The target is an HNH nuclease domain-containing protein from Enterococcus.

Target sequence: MEEEWRYVKHDGKERFSYQVSSKGRIKSLLTPKATILKTRVNQWGYEIINLKIGVETKTKQVHRIVAEAFLGSDLVKSQVNHKDGNKLNNCLDNLEWVTPKENAEHAKRMQLRKARTHVQLSDREKDAILYLTTLSEITYLTIATAFSVNKRTVSKIASEWRKEKASDTPASKV

Starting binder, a 65-residue minibinder and the first baseline: MLLYTLMFMMPLNQNVKDQLERAIREGESKEEINRLRDQVMATTMTVEVLAKKQVEKIDREYFHQ

A model of the two together, with the target as the first chain:
């Protein structure tokens, strides 16, 4: 993707003292020689920069500067999401406007995408898997796919979790 | 365990459906979209099996006794 430059926007207005690139770089036009500005990372992991806007110096988030310059604005979608989950990757193709709900759902989906081992499953998930293995209508492969685990993990639960549940039960009756 | 498992699987099915729609809308990889399609199919089938068994259980309790 070729690097494209646009003027930085603040409150919907172009600020001709600064340009932002499609790769998340910011340059100052305040001097005759345009200078690429240094950024920093805040305590939440976001890339930030100080820009002079009118008489005030404003701290701005780089991912928002890129989105406002290249993607426009949206009244409902008030947050900018990093598609790959890397808060330092402020390339335009990695950014999108989202609602807070969409942003939270994306973060949850990224966490659920990982294949999980037997150790990572909750007891409730193991109980559900164990019950499903008793049903003839549902294959172990279908169970594994539904829970995003490999088939071997389902087999381990069918043999090992059943034994653990049985050993936990008998003492309470006496 | 039937109802308990059904009540677990229904929110999971809806969550994976929502994830698939978002992945398509955002242009995620073919591999991820296909993984989510498979997961939607698996969770949907599981919910349908469990729901049918729940209906049969209710019918036995109220209409066949």
């Amino acid at each position: 993707m070729e690097e494209e430059w646009r003027y930085v926007k603040h409150d919907g207005k172009e600020r001709f003292s600064y340009q932002v690139s499609s790769k998340g770089r910011i340059k100052s036009l305040l001097t005759p020689k345009a200078t690429i500005l240094k950024t920093r990372v805040n305590q939440w992991g976001y890339e930030i920069i100080n820009l002079k806007i009118g008489v005030e110096t404003k701290t701005k988030q780089v991912h928002r500067i890129v989105a406002e310059a290249f993607l426009g604005s949206d009244l409902v979608k008030s947050q900018v999401n990093h598609k790959d989950g890397n808060k330092l990757n402020n390339c335009l193709d990695n950014l999108e406007w989202v609602t807070p709900k969409e942003n939270a759902e994306h973060a949850k989906r990224m966490q659920l995408r990982k294949a999980r081992t037997h150790v990572q499953l909750s007891d409730r998930e193991k109980d559900a898997i164990l019950y499903l293995t008793t049903l003839s209508e549902i294959t172990y492969l279908t169970i594994a796919t539904a829970f995003s685990v490999n088939k071997r993990t389902v087999s381990k639960i069918a043999s090992e979790w059943r034994k653990e549940k049985a050993s936990d039960t008998p003492a309470s009756k006496v | 365990m039937l109802l308990y498992t059904l009540m677990f699987m229904m929110p999971l099915n809806q969550n994976v459906k929502d994830q698939l729609e978002r992945a398509i809308r955002e242009g995620e990889s073919k591999e991820e979209i296909n993984r989510l399609r498979d997961q939607v199919m698996a969770t949907t089938m599981t919910v349908e099996v469990l729901a049918k068994k729940q209906v049969e259980k209710i019918d036995r309790e109220y209409f066949h006794q």

No one has measured binding here; both the structures and the effects described are computed by a structure prediction model.

The first design carries Glu28→Met/Arg35→Tyr/Gln39→Met, and its predicted target binding is preserved, so the baseline stays as it was. In the baseline, Glu28, in the loop between the binder's two helices, forms salt bridges with the target's Arg109 and Arg113; Met28 has no charge to offer them. On helix 2, Gln39 gives up a hydrogen bond to the backbone of the target's Ala146, and Met39 makes only slight contact there. Tyr35 leaves Arg113 but hydrogen-bonds to Ser148. The binder also shifts, and these losses and gains may roughly cancel.

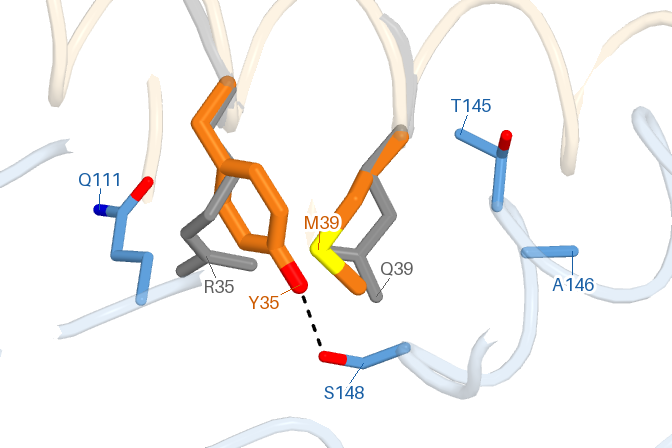
Gln39→Met and Arg35→Tyr near the target's Gln111, Thr145, Ala146 and Ser148, with old side chains in gray, new ones in orange and target residues in blue. Only one of the repeated predictions is pictured each time, with dashes for its possible hydrogen bonds; the text goes by what most predictions agree on, which may be fewer bonds.

With Asn15→His/Asp38→Ser/Val49→Glu, the binder likely ranks far below the baseline, which is kept. The model no longer settles on a trustworthy placement. Asn15 has no steady contact in the baseline and Asp38 only brushes Thr145, but Val49, on helix 2, packs against the target's Glu137 and Ile138. A plausible reason is that Glu49 sets a negative charge beside Glu137, though the three swaps are not separated.

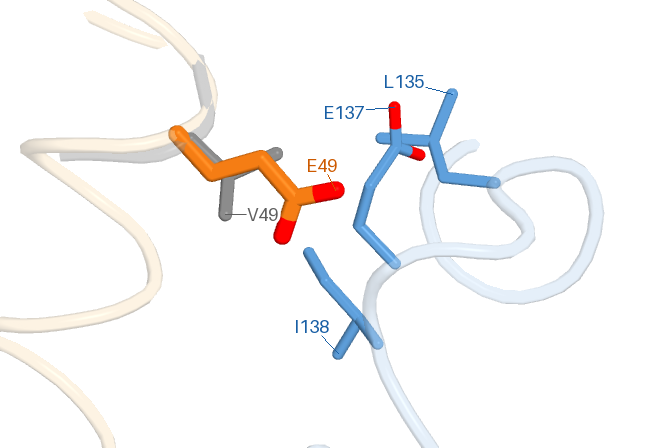
Val49→Glu beside the target's Leu135, Glu137 and Ile138.

Under Thr5→Ile/Asn15→Ser/Glu32→Arg, predicted binding to the target is essentially unaffected, and the baseline stands. Ile5, on helix 1, still packs on the target's Ala128 and Tyr131 but loses Leu132. Ser15 touches nothing, as Asn15 did. On helix 2, Glu32 had a salt bridge with Arg113; Arg32 has the same charge as that residue and scarcely meets it. Tyr4 gains a hydrogen bond to Arg124 and Phe8 reaches Ala128, which may offset the loss.

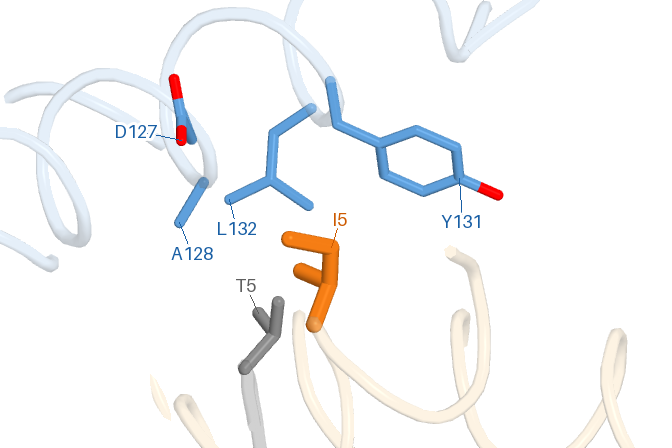
Thr5→Ile with the target's Asp127, Ala128, Tyr131 and Leu132.

Applied to this binder, Met9→Trp/Ala42→Asn/Leu50→Trp is predicted to be strongly detrimental to binding the target, and the baseline is retained. Its Met9 packs on Phe147, Ala42 on Thr145 and Ala146, and Leu50 on Leu132. None of these contacts can be read with confidence in the new design. Two bulky tryptophans and a larger, polar asparagine may be too much for surfaces that hold smaller side chains, but which swap matters most is unknown.

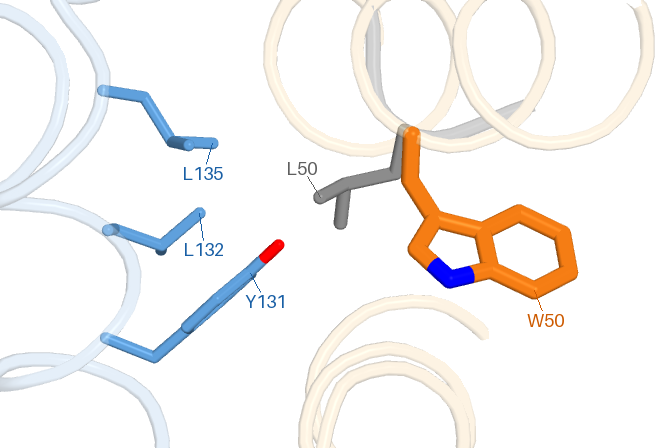
Leu50→Trp near the target's Tyr131, Leu132 and Leu135.

Model output for Gln39→Leu/Val49→Met/Lys53→Phe: severely impaired binding to the target, so none of the three is carried forward. All sit on helix 2. Gln39 hydrogen-bonds to the backbone of Ala146, Val49 packs on Glu137 and Ile138, and Lys53 pairs its positive charge with Glu137 while packing on Leu135. Leucine cannot make the hydrogen bond and phenylalanine cannot make the salt bridge, which may contribute; the model offers no dependable pose to check.

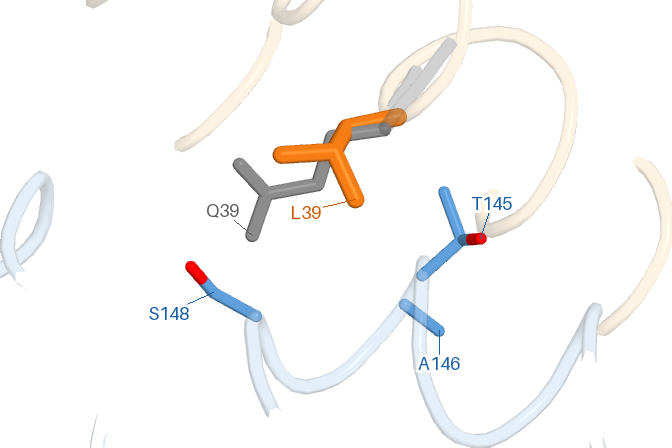
Gln39→Leu near the target's Thr145, Ala146 and Ser148.

Given Met7→Tyr/Leu50→Glu, predicted binding of this binder to the target drops sharply, and the baseline remains. Met7, on helix 1, has no steady target contact to lose, whereas Leu50 packs on the target's Leu132. Glu50 would put a charge against that greasy side chain, a likely problem, although Tyr7 was tested only alongside it. The predicted placement is too uncertain to show what replaces the old contact.

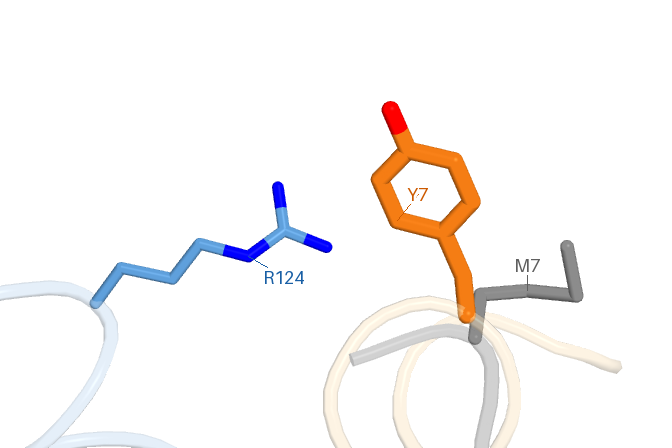
Met7→Tyr, with the target's Arg124 drawn.

In the mutant Asn15→Val/Glu26→Asn, predicted target binding is preserved, and the baseline does not change. Both residues lie on helix 1 without steady target contact, before and after the swaps. The one loss is elsewhere: Glu28 no longer forms its salt bridge with Arg113. Swaps that do not meet the target would be expected to matter little, and this result fits that.

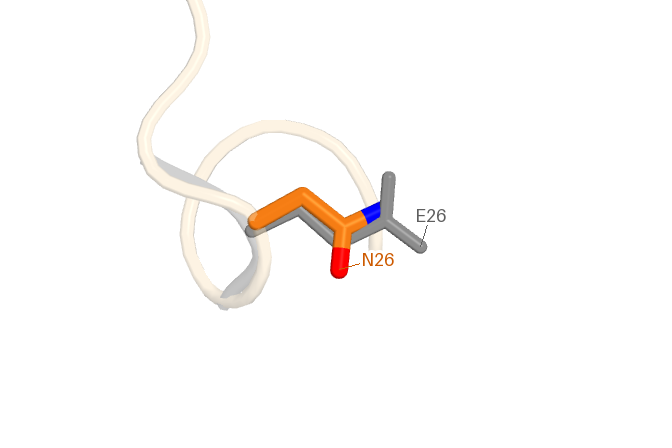
Glu26→Asn, with no target residue close enough to be drawn.

With Met10→Arg/Leu12→Phe, the binder likely ranks above the baseline, and both swaps are carried forward. Arg10, on helix 1, has no steady target contact, like Met10. Leu12 only grazed Ala146, while Phe12 packs on the target's Phe147; a larger, aromatic side chain plausibly suits that surface. Other contacts appear too: the backbone of Tyr4 hydrogen-bonds to Arg124, Phe8 packs on Ala128, and Arg35 hydrogen-bonds to Ser148. The pair was tested together, so the gain belongs to both.

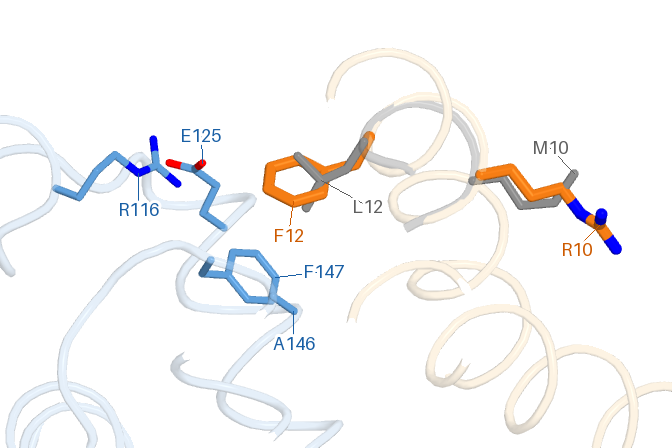
Leu12→Phe and Met10→Arg near the target's Arg116, Glu125, Ala146 and Phe147.

Under Ala42→Gln/Lys53→Arg, predicted binding to the target is worse, and the new baseline holds. Yet Gln42 keeps Ala42's packing on Thr145 and Ala146 and adds packing and a hydrogen bond at Thr142, and Arg53 keeps both the salt bridge with Glu137 and the packing on Leu135. The binder shifts, and Tyr4 loses its backbone hydrogen bond to Arg124. Fitting the larger Gln42 may cost more than it returns, but the contacts alone do not settle it.

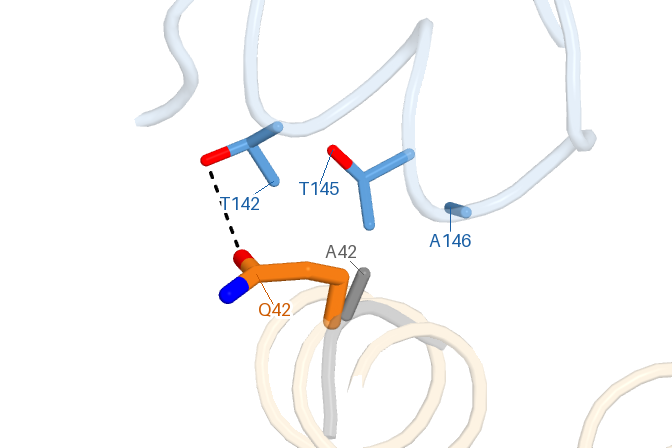
Ala42→Gln near the target's Thr142, Thr145 and Ala146.

Applied to this binder, Phe12→Val/Glu28→Asp/Lys53→Asn is predicted to be highly detrimental to binding the target, and the baseline stays. Phe12 packs on Phe147, and valine is smaller and not aromatic. Asn53 has no charge with which to keep Lys53's salt bridge to Glu137. Glu28 has no steady contact in this baseline, so Asp28 seems a less likely culprit. With no reliable pose, the shares of blame remain open.

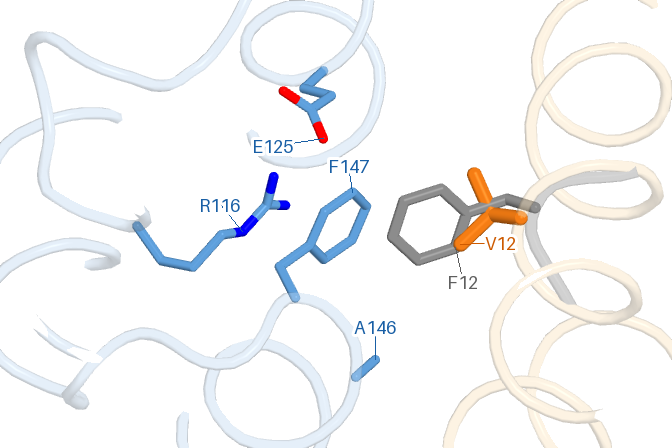
Phe12→Val near the target's Arg116, Glu125, Ala146 and Phe147.

Model output for Phe8→His/Glu32→Tyr/Lys53→Tyr: impaired binding to the target, leaving the baseline in place. On helix 1, Phe8 packs on Arg124, Glu125, Ala128 and Phe147; His8 keeps only Arg124, to which it also hydrogen-bonds. On helix 2, Tyr32 newly packs on Leu112, and Tyr53 swaps the salt bridge with Glu137 for a hydrogen bond while still packing on Leu135. Lys52 even gains a salt bridge with Glu137. The smaller, more polar histidine's lost packing may outweigh these additions.

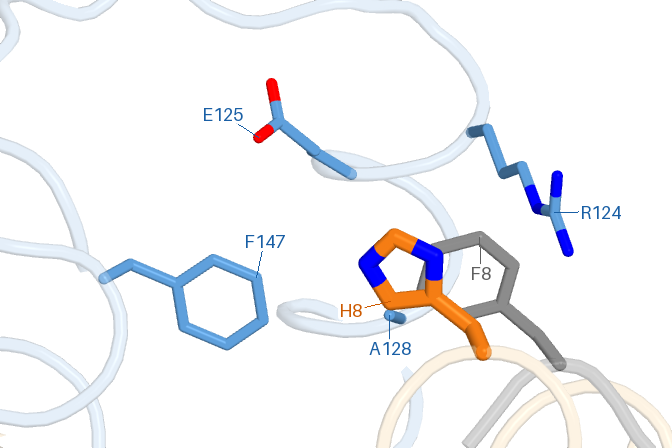
Phe8→His near the target's Arg124, Glu125, Ala128 and Phe147.

Given Ser29→Ala/Thr46→Ser, predicted binding of this binder to the target drops steeply, and the baseline is unchanged. Residue 29, in the loop, touches nothing before or after. Residue 46, on helix 2, packs on the target's Leu132 in both versions, though serine is slightly smaller than threonine. The binder shifts, Tyr4 loses its backbone hydrogen bond to Arg124, and Thr5 loses Leu132. These modest changes do not fully explain so large a drop.

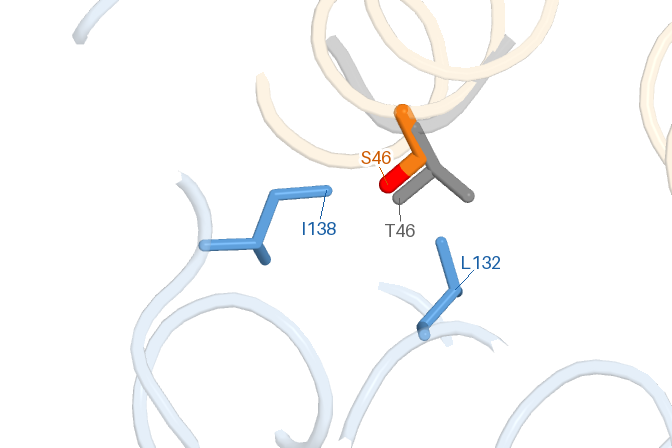
Thr46→Ser near the target's Leu132 and Ile138.

In the mutant Glu32→Ser/Thr46→Asn, predicted target binding is greatly diminished, and the baseline is kept. Glu32 has no steady contact in this baseline, while Thr46 packs on Leu132. Asparagine is more polar than threonine, which may suit that greasy neighbor poorly. The model cannot place this design confidently, so the reading stays tentative.

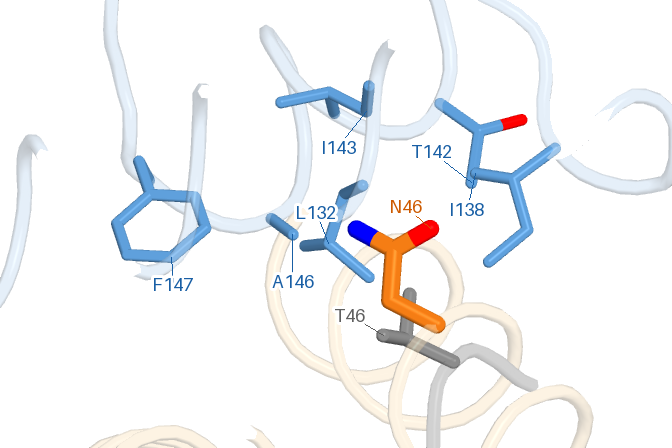
Thr46→Asn near the target's Leu132, Ile138, Thr142, Ile143, Ala146 and Phe147.

With Met9→Ile/Thr43→Leu/Met45→Gln, the binder likely ranks far below the baseline, which stands. Met9 packs on Phe147 from helix 1; on helix 2, Thr43 packs on Ala146 and Met45 only skims Glu137 and Thr142. Isoleucine is branched and shorter than methionine, and leucine is bulkier than threonine, so either could upset the fit. No swap is isolated, and no trusted pose emerges.

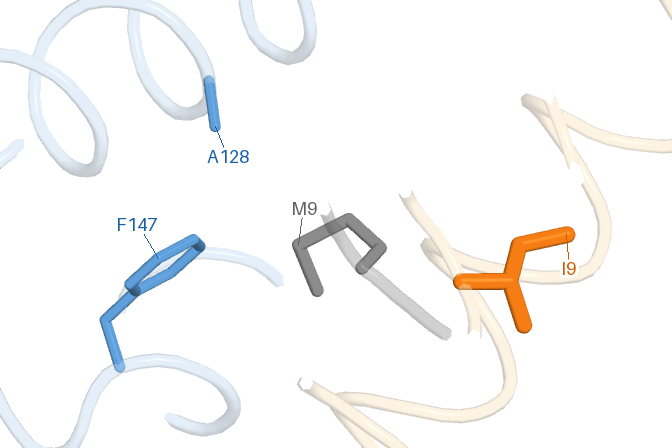
Met9→Ile near the target's Ala128 and Phe147.

Under Leu2→Ile/Gln39→Met, predicted binding to the target is about unaffected, and neither swap is adopted. Ile2, at the start of helix 1, packs on the target's Tyr131 just as Leu2 does, as expected from two greasy side chains of equal size. Met39 loses the hydrogen bond to the backbone of Ala146 but packs on Ser148 instead, perhaps enough to compensate.

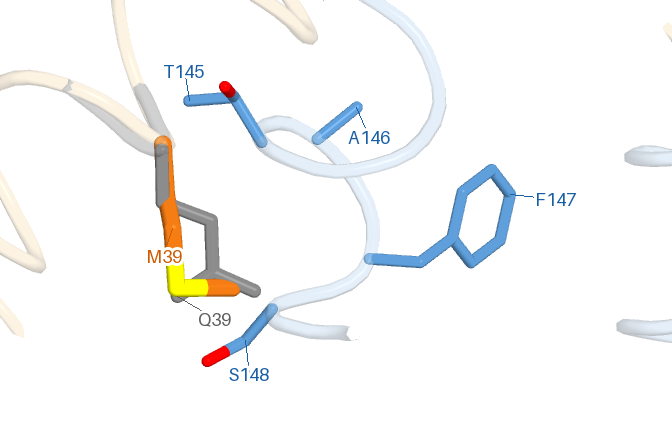
Gln39→Met near the target's Thr145, Ala146, Phe147 and Ser148.

Applied to this binder, Met9→Phe/Phe12→Met/Ala42→Asp is predicted to be severely detrimental to binding the target, so the baseline persists. Met9 and Phe12 both pack on Phe147, and this design exchanges their side-chain types. Ala42 packs on Thr145 and Ala146, where Asp42 would bring a charge with no evident partner. That charge is one plausible cause, but the exchange could be another, and the pose is unresolved.

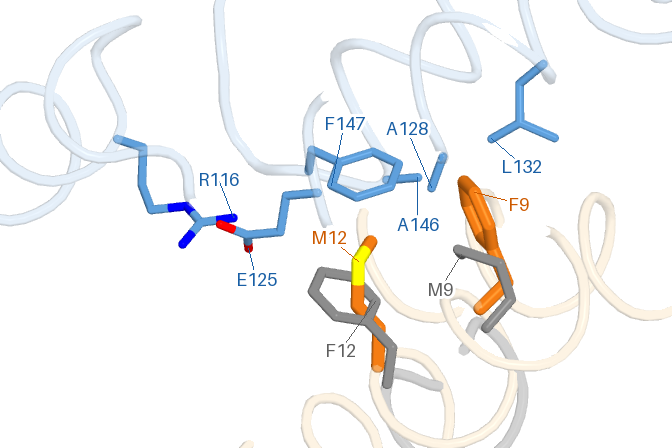
Met9→Phe and Phe12→Met near the target's Arg116, Glu125, Ala128, Leu132, Ala146 and Phe147.

Model output for Pro11→Gly/Lys17→Met/Thr46→Ile: improved binding to the target, and all three become part of the baseline. Thr46 packs on Leu132; Ile46 packs on Leu132, Ile138 and Thr142, and its larger, greasier side chain plausibly suits them. On helix 1, Gly11 lightly touches Asn86 and Leu88, while Met17 meets nothing. As the binder shifts, Phe8 gains Asn89 and Arg22 gains Gln111, though Leu50 loses Tyr131. The three swaps share the credit.

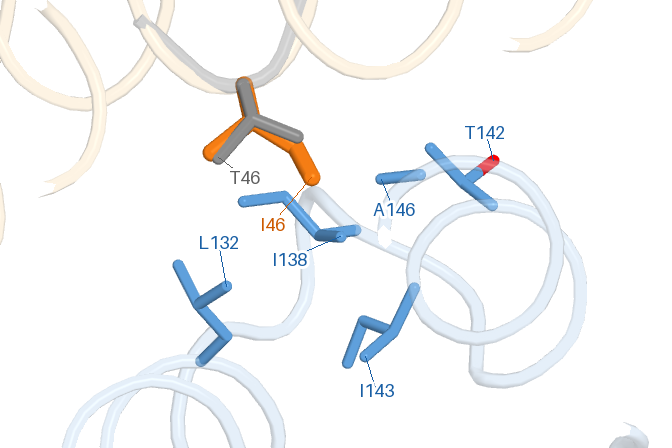
Thr46→Ile near the target's Leu132, Ile138, Thr142, Ile143 and Ala146.

Given Glu28→Ala/Asp38→Gln, predicted binding of this binder to the target stays about level, and the baseline is kept. Residue 28 has no steady contact either way, and residue 38, on helix 2, only brushes Thr145 as aspartate or glutamine. With so little at stake at either site, a neutral result is unsurprising.

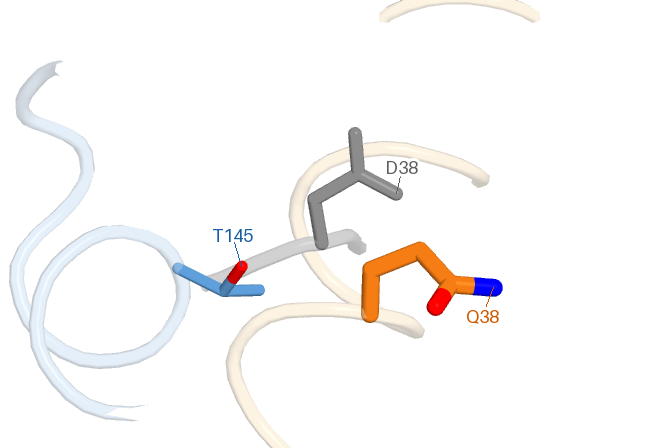
Asp38→Gln near the target's Thr145.

The best design overall is therefore the starting binder with Met10→Arg, Pro11→Gly, Leu12→Phe, Lys17→Met and Thr46→Ile, predicted to bind better than the start.

Final binder sequence: MLLYTLMFMRGFNQNVMDQLERAIREGESKEEINRLRDQVMATTMIVEVLAKKQVEKIDREYFHQ

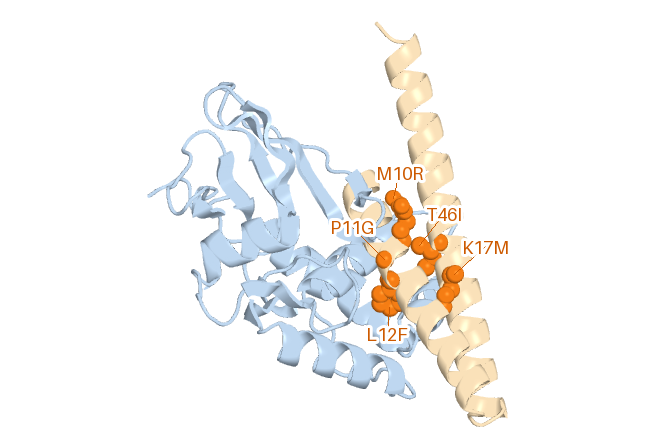
The whole final complex, with the target in pale blue, the binder in pale orange and the side chains that differ from the start as orange spheres.

For this target, the predictions favor a binder whose two helices present mostly greasy side chains, with a few well-placed polar ones. On helix 1, Phe8, Met9 and Phe12 gather around the target's Phe147. An aromatic side chain looks best at 8 and 12, and methionine at 9, where tryptophan, isoleucine and phenylalanine all appeared in much weaker designs. Positions 2 and 5 accept isoleucine.

On helix 2, residue 46 favors a greasy, branched side chain against Leu132, Ile138 and Thr142; serine and asparagine came with large predicted losses. Small Ala42 seems preferable to asparagine, glutamine or aspartate. Val49 and Leu50 are best left greasy and close to their present size, and Lys53 kept for its salt bridge with Glu137, though arginine there kept that bridge in a weaker design. Gln39 can become methionine without predicted harm, while leucine appeared only in a failing combination.

What to avoid is charge against the greasy patches, a negative charge near Glu137, and oversized side chains where the fit is close. Positions 26, 28 and 38 look more forgiving, as neutral designs show, but changing them offers no predicted gain. Most of these swaps were tested in groups, so the lessons about single positions remain provisional.